Editing a minibinder against acetolactate synthase

The binder covered a stretch of β-strands and adjoining loops on acetolactate synthase from Rhodobacterales, a surface where aromatic and aliphatic side chains lie among arginines and acidic residues. All structures and binding effects described here were predicted by computer, not measured.

Target sequence, possibly a single domain: MRDTLSFSVLAFAGLGLWAQPTLAAELPNLPSGLVPQLLEEFVEVKPDGIFTYARFRFVAPELSDNASLDYEALADDFLVLCEQYALPKLSDQPEPIDRVIISFSDRAIEFGLSDPDAIQFFEQFTLKSGACIWEQF

Starting binder, 86 residues: EELLEKLKKIRKAARGSGESYAAIFFALIDALEEAESGGDSKEEIIKLLRALIAVVEQLIKTSPNGGEYKELKEELEAELEELENQ

In silico complex, binder last:
């Protein structure tokens, strides 16, 4: 009955309440200067019956504050994230990945929903032989 | 085909749609264009058209711009029926 002292020390969780949100800070420097935060990443196995997609969803609130950060300004950011962030994370993925989709949103949006007030940009790449191939749009 | 040009026009307008189904829609348009230009089998084109119709149905349900998608769906269904009758 004596070791409730150890239980008191469990309040250490209150002491460590800082600074841990930077775990996603290993993103590469983006050409546009945007500093996004990873919202989620996951694999969709043939949602269309055709392709398996790896999705990397980012939030960047500054998109709502800076109209110069439009699709064209972010164009190179998508490729950098595919090549330098997505590919390394997918190299050990057991599912063959056909396409990578990278998105930026000014706010967190639940996957599969549409928010007409949100600013969102996305791009996708075909994965071939460990390379991100940008198809024309 | 005239259908591909219409798909590309609607793809341009679909940039404001939710990323989920719009991205799949774009991927399937790319695949269809490649299949038609590469002379892929009729069966492969039918498979792509069916997938396109399914994703367009989701775009109709989830997009504020559903009117253009409804017209597109009817055109895709007509094209699919034509191919299936060959």
């Amino acid at each position: 009955m004596r070791d409730t002292l150890s239980f008191s020390v469990l309040a250490f969780a209150g002491l460590g309440l800082w600074a841990q949100p930077t775990l996603a800070a290993e993103l590469p420097n983006l050409p546009s200067g945007l500093v996004p935060q990873l919202l989620e990443e996951f694999v969709e196995v043939k949602p269309d019956g055709i392709f398996t997609y790896a999705r990397f969803r980012f939030v960047a609130p500054e998109l709502s504050d800076n109209a110069s950060l439009d699709y064209e300004a972010l164009a190179d950011d998508f490729l950098v994230l595919c090549e330098q962030y997505a590919l390394p994370k997918l190299s050990d993925q057991p599912e063959p990945i056909d396409r990578v989709i990278i998105s930026f949103s000014d706010r967190a949006i639940e996957f599969g929903l549409s928010d007409p007030d949100a600013i969102q940009f996305f791009e996708q790449f075909t994965l071939k032989s460990g390379a991100c191939i940008w198809e024309q749009f | 085909e005239e259908l591909l040009e219409k798909l590309k026009k609607i793809r341009k307008a679909a940039r404001g749609s939710g990323e989920s189904y719009a991205a799949i829609f774009f991927a399937l348009i790319d695949a269809l264009e490649e299949a038609e230009s590469g002379g892929d089998s009729k069966e492969e084109i039918i498979k792509l058209l069916r997938a396109l119709i399914a994703v367009v149905e989701q775009l109709i349900k989830t997009s504020p711009n559903g009117g253009e998608y409804k017209e597109l769906k009817e055109e895709l269904e007509a094209e699919l029926e034509e191919l299936e009758n060959q």

The binder's second helix lay across this surface, flanked by its first and third. Each round edited the parent, the best design up to that point.

Round 1 made Ala23Gln and Asp30Glu in the second helix, and predicted binding was weaker. Ala23 had sat against the target's Ile101 and Phe122, while Asp30 formed a salt bridge with its Arg99. The variant could not be placed reliably, so crowding by the longer glutamine is only a guess.

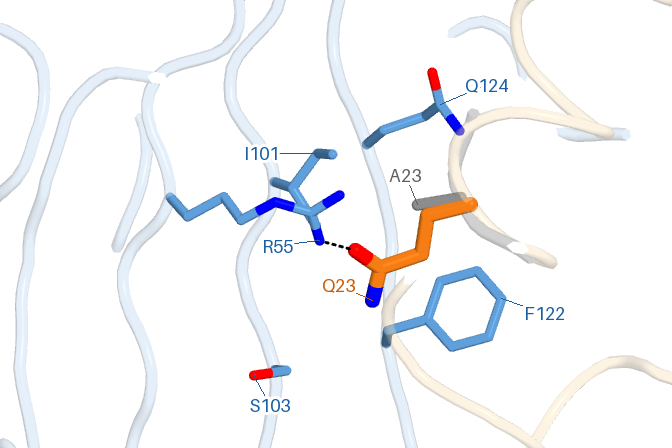
Ala23Gln near target Arg55, Ile101 and Phe122, with the old side chain gray, the new one orange and target residues blue. Each close-up shows one of several predicted models, with close polar atoms joined by dashes; the text follows the consensus of the predictions, so the two can differ.

Round 2 combined Phe26Trp and Leu28Val in the same helix and was expected to give a weaker binder. Phe26 had rested on the target's Phe122, and Leu28 on its Asp48 and Ile50. One side chain grew and the other shrank, but the modelled complex was too uncertain to show which mattered.

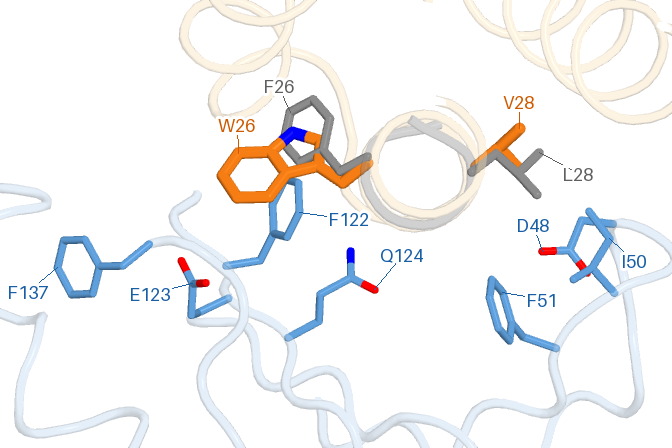
Leu28Val and Phe26Trp with target Asp48, Ile50 and Phe122.

Round 3 introduced Leu7Tyr in the first helix and Ser20Ala in the second. Predicted binding was stronger, and this became the parent. Tyr7 reached the target's Phe137, where leucine had made no lasting contact. Ala20 kept serine's backbone hydrogen bond to target Arg55 and its contact with Phe111, suggesting the hydroxyl was dispensable. The binder's Arg11 also gained a salt bridge to target Glu123.

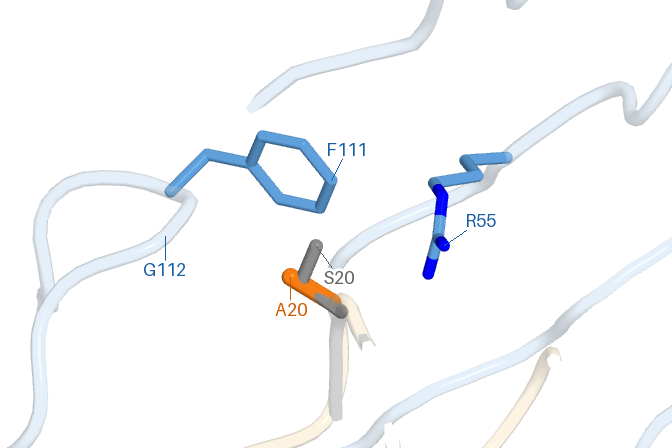
Ser20Ala beside target Arg55, Phe111 and Gly112.

In round 4, Leu4Phe in the first helix and the loop edits Arg15Trp and Ser63Tyr left predicted binding about the same, and were dropped. Position 4 stayed off the target. Trp15 lost arginine's backbone hydrogen bond to target Gln120 and, like either residue at 63, only grazed Ser114. The added rings apparently found little to cover.

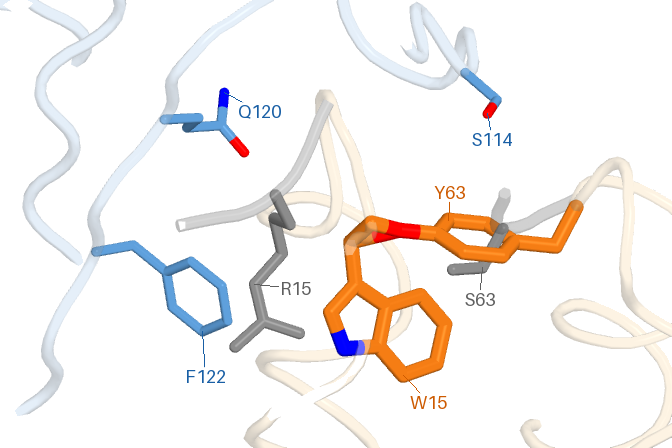
Arg15Trp and Ser63Tyr with target Ser114, Gln120 and Phe122.

Round 5 brought Ala14Arg in the loop, Glu19Gln in the second helix and Ala51Gln in the third, and predicted binding weakened. Neutral Gln19 kept a hydrogen bond to the target's Ser103 but lost the salt bridge to Arg57 and backbone bonds to Arg55 and Gln120. That is a plausible cause, although Gln51 also gave up alanine's contact with target Ile50. Arg14 lost a faint contact with the target.

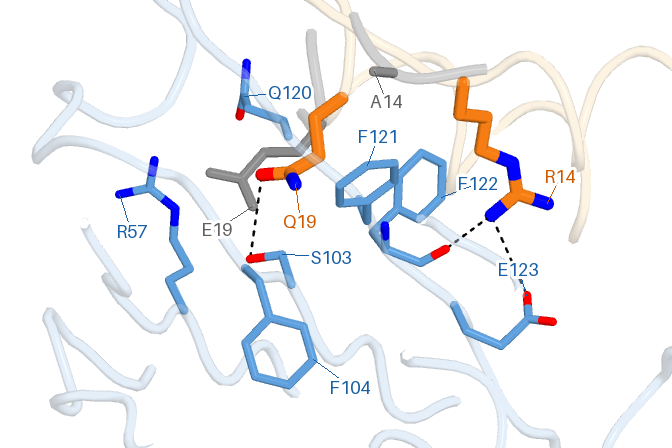
Glu19Gln and Ala14Arg with target Arg57, Ser103 and Gln120.

Round 6 tested the loop edit Ser17Glu alone. Predicted binding was essentially unchanged, and the parent stayed. Serine had touched the target's Ser114 and hydrogen-bonded to the backbone of Asp115, whereas glutamate merely brushed Ser114 and Gln120. That bond seemed to matter little.

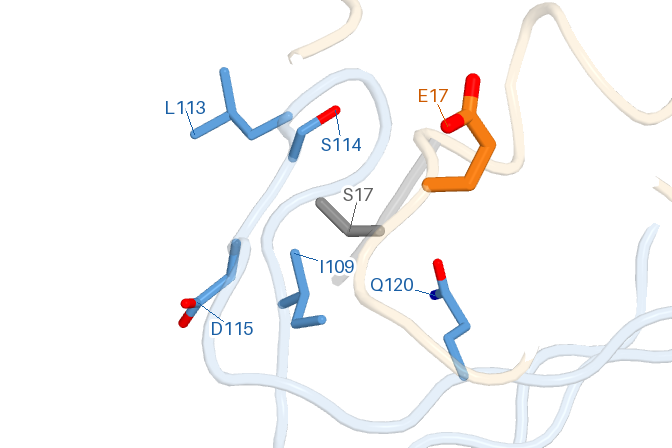
Ser17Glu near target Ser114, Asp115 and Gln120.

Round 7 joined the loop edits Arg15Lys and Gly18Asn with Asp30Glu. The result was expected to be a stronger binder, and all were carried forward. Lys15 traded a backbone bond with the target's Gln120 for contact with Asp117. Asn18, replacing a glycine also bonded to Gln120, touched target Ser114 and hydrogen-bonded to the Gly112 backbone. Glu30 stayed against target Glu135 and Phe137, but lost a bond to Gln124 and brought like charges together. No single edit could be credited.

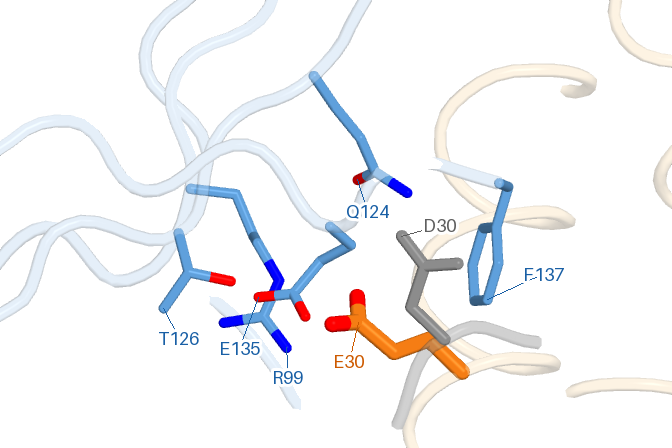
Asp30Glu among target Arg99, Gln124, Glu135 and Phe137.

With Ala22Gly and Glu30Tyr in the second helix and Ala51Gln in the third, round 8 gave weaker predicted binding. Tyr30 replaced the like-charge pairing with a hydrogen bond to the target's Glu135, which looked favorable, while Gly22 kept little of alanine's contact with Phe122. As in round 5, Gln51 and the binder's Leu28 both loosened from target Ile50, hinting that glutamine fitted poorly there.

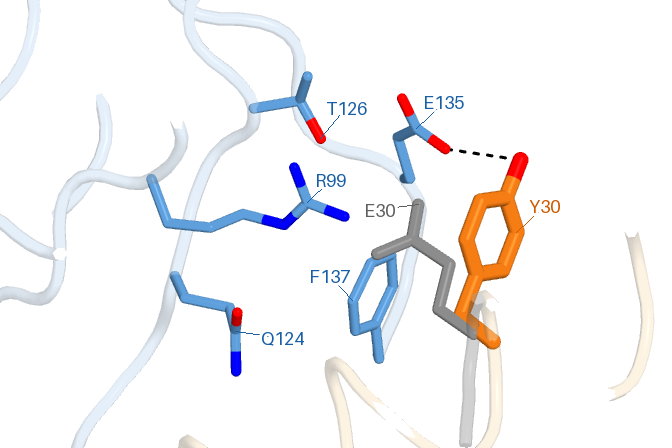
Glu30Tyr with target Arg99, Glu135 and Phe137.

Predicted binding was also weaker in round 9, after Tyr7Val and the loop edits Asn18Phe and Pro64His. Phe18, lacking a polar side chain, lost asparagine's contacts with the target's Gly112 and Ser114, which may have contributed. Val7 touched target Phe137, which Tyr7 no longer did in this parent, and His64 rested on Pro116 as proline had.

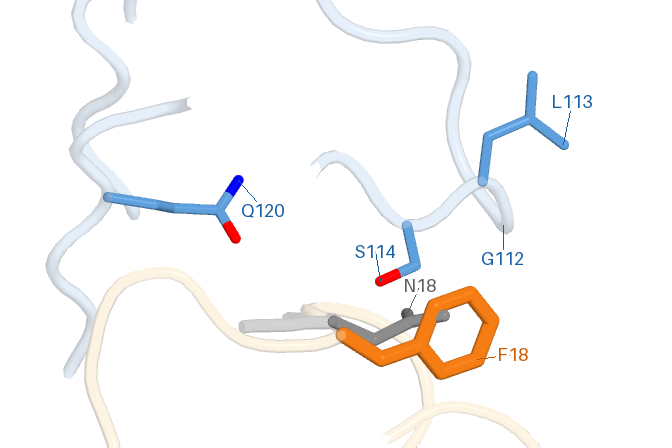
Asn18Phe near target Gly112 and Ser114.

Round 10 paired Glu19Asn with Leu28Tyr, and predicted binding was far weaker. No dependable complex emerged. Asparagine is shorter than glutamate and cannot form its salt bridge with the target's Arg57. Tyrosine may also have been too bulky where leucine had nestled against target Asp48, Ile50 and Phe51.

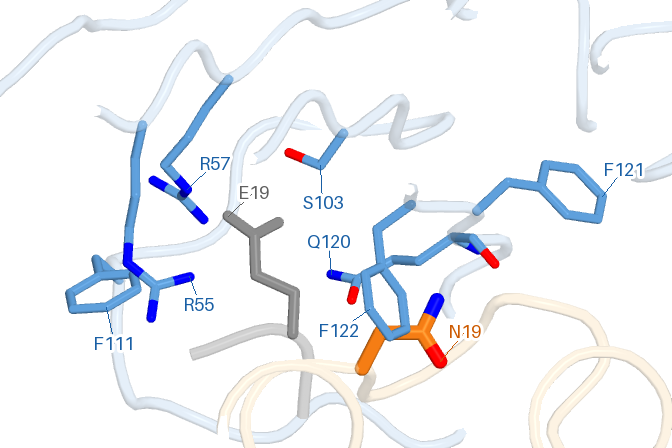
Glu19Asn with target Arg55, Arg57, Ser103 and Gln120.

Round 11 placed one edit in each helix, Tyr7Glu, Phe26Gln and Leu48Trp, yielding what was expected to be a weaker binder. Position 7 remained off the target. Gln26 kept contact with target Phe122 and added a hydrogen bond to Gln124. Trp48 extended leucine's contact with target Ile50 to Phe51, but the binder's Leu28 and Lys47 lost Ile50, perhaps displaced by the large ring.

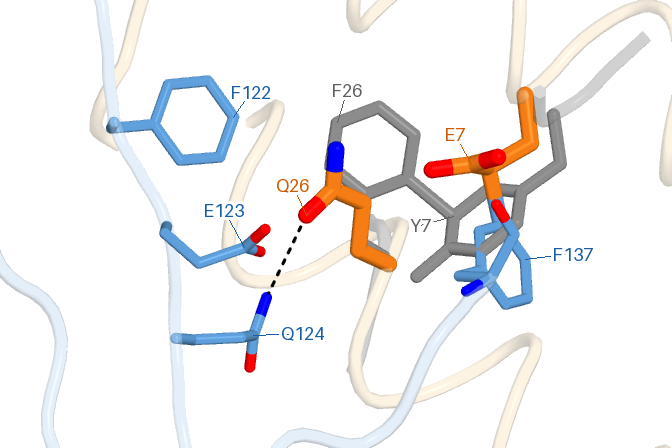
Phe26Gln and Tyr7Glu with target Phe122, Gln124 and Phe137.

The lone loop edit of round 12, Gly16Gln, made no real difference to predicted binding and was not kept. Glycine's backbone bond to the target's Ala118 disappeared and glutamine found no stable partner, so that bond appeared expendable.

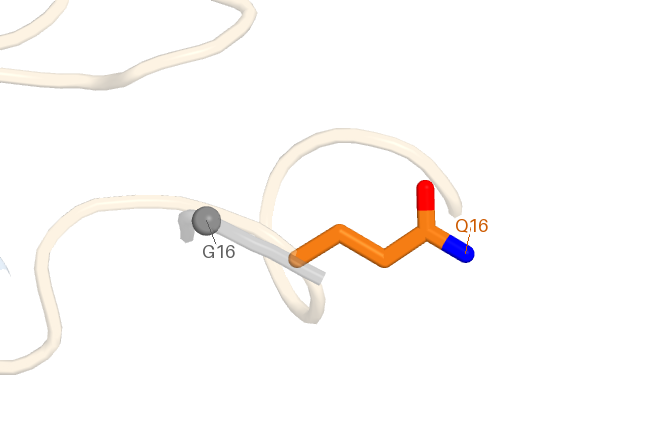
Gly16Gln, with the old binder overlaid on the new pose and no target residue near enough to draw.

Round 13 combined Glu1Met, at the binder's tip, with Gly16Gln and Ser63Tyr. Predicted binding strengthened, making this the parent. Gln16 now lay against the target's Phe122, and the binder's Asn18 hydrogen-bonded to Ser114. Neither Met1 nor Tyr63 held the target. Since Gly16Gln alone had been neutral, the contacts did not fully explain the gain.

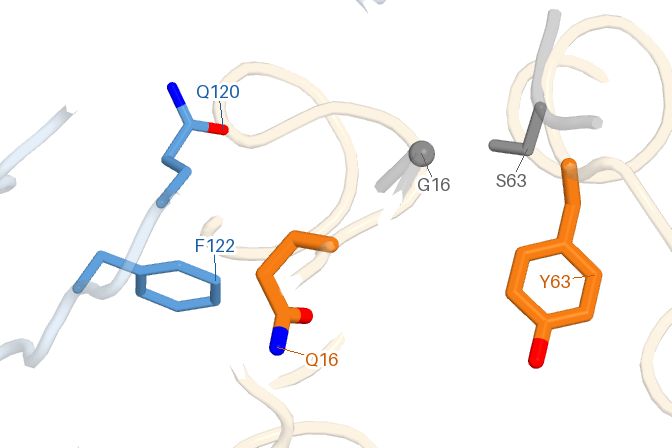
Gly16Gln and Ser63Tyr with target Gln120 and Phe122, the old binder overlaid on the new pose.

Round 14 made Arg11Tyr in the first helix with Ala20Ile and Phe26Leu in the second, and weaker binding was predicted. Tyr11 lost both arginine's salt bridge to the target's Glu123 and its contact with Phe137. Leu26 left target Phe122, while Ile20 kept alanine's contacts and added Gly112. Losing the charge pair may have contributed, especially as the binder's Lys12 also parted from target Tyr71 and Glu72.

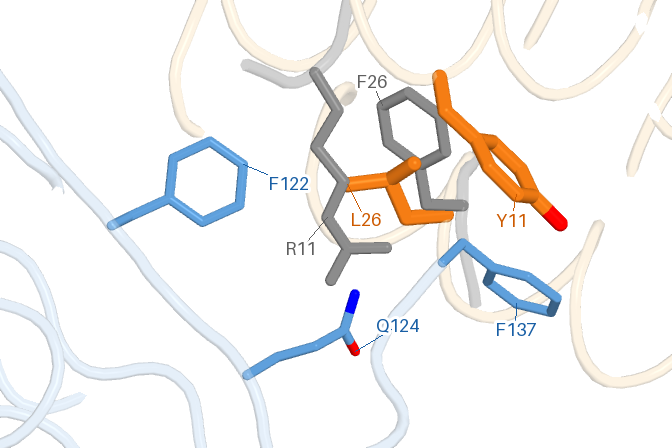
Arg11Tyr and Phe26Leu with target Phe122, Gln124 and Phe137, the old binder overlaid on the new pose.

Round 15 tried Ala22Gly alone. It was expected to be a stronger binder and became the parent. Glycine hardly touched the target's Phe122, where alanine had rested, but the binder's Ser17 now met that ring and Ala14 reached target Ile119. Removing the methyl may have let the loop settle differently, even though Asn18 lost its hydrogen bonds. The loss in round 8 therefore probably came from the accompanying edits or the different parent.

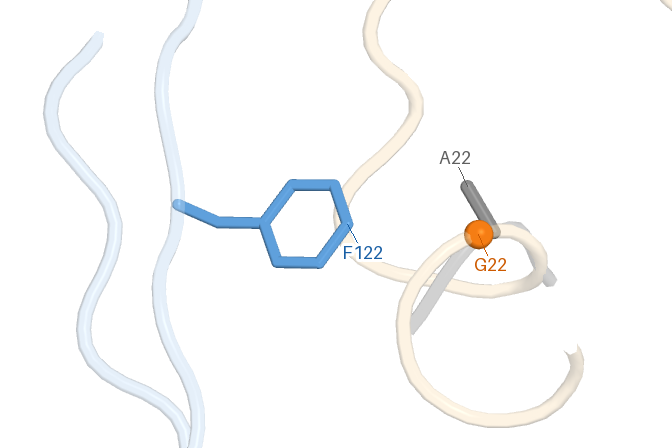
Ala22Gly beside target Phe122.

In round 16, Ala13Thr in the loop with Ala23Thr and Phe26Ser left predicted binding level, so the parent stood. Thr13 lost a marginal contact. Thr23 kept alanine's place against the target's Ile101 and Phe122 and added a hydrogen bond to Arg55. This may have offset Ser26 giving up the phenylalanine's contacts with target Phe122 and Phe137.

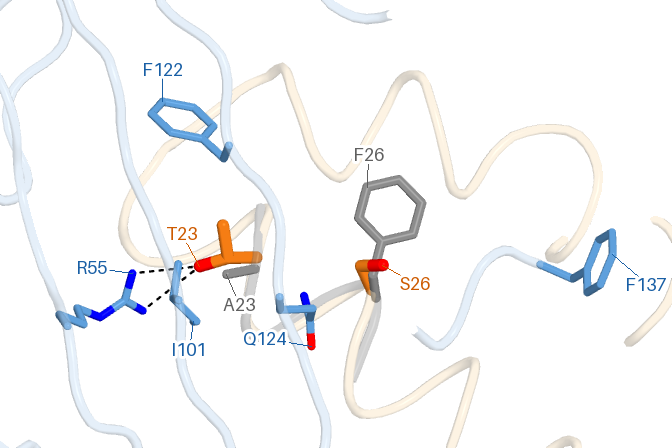
Ala23Thr and Phe26Ser with target Arg55, Ile101, Phe122 and Phe137.

Round 17, Lys15Ser in the loop and Ile29Met in the second helix, produced similar predicted binding and was set aside. Where lysine had only skimmed the target, Ser15 touched its Tyr71 and made a backbone bond with Phe122. Met29 newly reached target Phe137. The binder's Ala14 lost its hold on target Ile119, Gln120 and Phe121, so gains and losses may have cancelled.

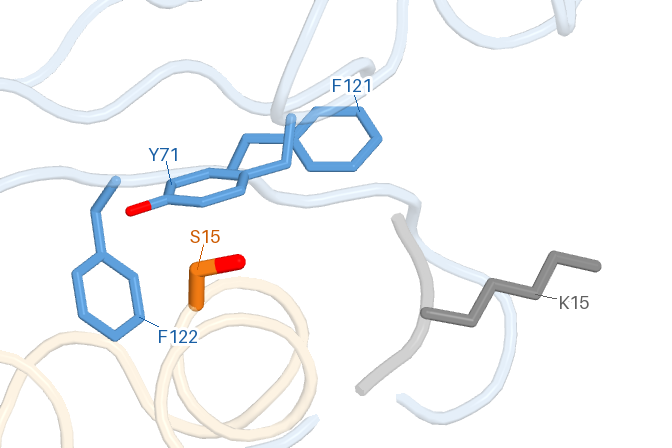
Lys15Ser with target Tyr71, Phe121 and Phe122, the old binder overlaid on the new pose.

Round 18 combined Phe26Ser and Ile29Met with Glu44Ile in the third helix, and predicted binding became much weaker. Ser26 lay by the target's Tyr53 instead of Phe122 and Phe137, suggesting a shifted helix. Met29 scarcely reached target Phe137, and position 44 made no stable contact before or after. The first two edits had each appeared in neutral rounds, so the cause remained unclear.

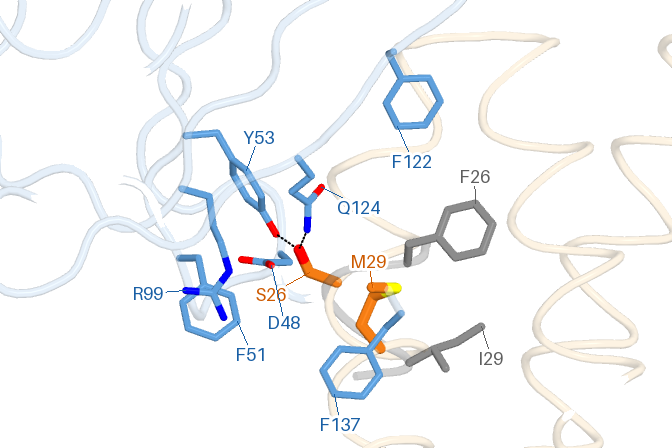
Phe26Ser and Ile29Met with target Tyr53, Phe122 and Phe137.

Round 19 made Leu4Trp, Ala27Phe and Glu30Asn, and was expected to give a far weaker binder. Trp4 touched the target's Phe137, as leucine did in this parent. Phe27 spread beyond alanine's site on target Phe51 and Tyr53 to Arg99, Gln124, Phe125 and Phe137. Asn30 lost the salt bridge that glutamate now made with target Arg99. The ring may have wedged the helix out of place despite touching more, as the binder's Ala14 also lost its backbone bond to target Gln120.

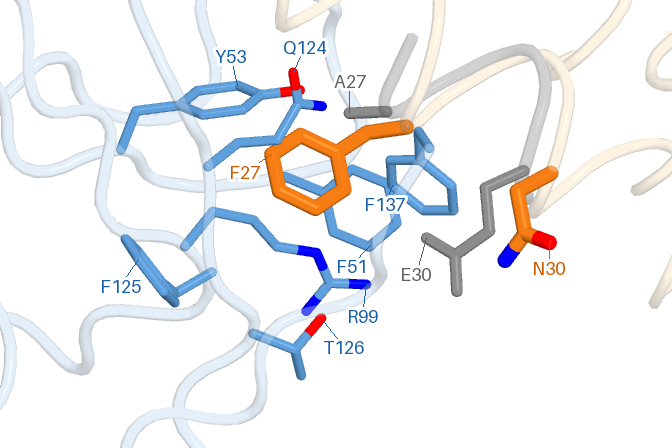
Ala27Phe and Glu30Asn with target Phe51, Tyr53, Arg99 and Phe137.

The best design came from round 15, and its predicted binding was far stronger than the start's, with a confidently modelled interface. It carried Glu1Met, Leu7Tyr, Arg15Lys, Gly16Gln, Gly18Asn, Ser20Ala, Ala22Gly, Asp30Glu and Ser63Tyr.

Final sequence: MELLEKYKKIRKAAKQSNEAYGAIFFALIEALEEAESGGDSKEEIIKLLRALIAVVEQLIKTYPNGGEYKELKEELEAELEELENQ

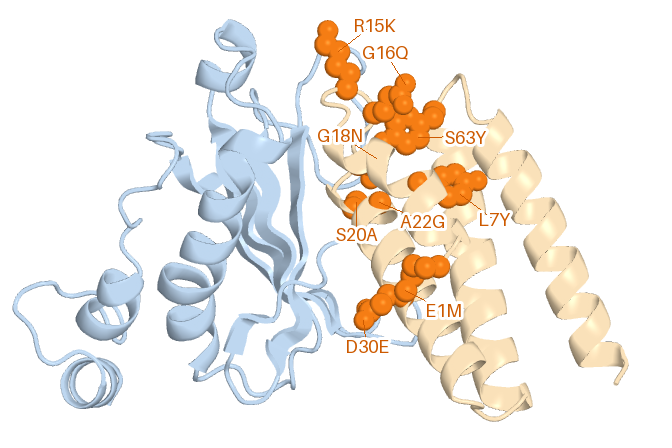
The final complex, with the target pale blue, the binder pale orange and side chains that differ from the start as orange spheres.

The predictions favored a second helix that lay close to the target on small side chains: binder Ala20 against Phe111, alanine or possibly threonine at 23 against Ile101 and Phe122, and Ala27 against Phe51 and Tyr53. Glycine at binder position 22 was the only gain traced to a single edit. Larger hydrophobic residues served at the flanks, with binder Ile24 on Pro47 and Tyr53, Leu28 and Leu48 on Ile50, and Phe26 on Phe122 and Phe137, though that ring was not always needed.

The favored designs also matched the target's charges. Binder Glu19 paired with Arg57 amid hydrogen bonds to Arg55, Ser103 and Gln120, while binder Arg11 met Glu123, Lys12 met Glu72 and Glu30 met Arg99. Loop positions 15 to 17 were more forgiving. The predictions argued against removing the charge at binder positions 11, 19 or 30, replacing Leu28, or adding much bulk at 23, 27, 48 or 51, although each of those warnings came from edits made in combination.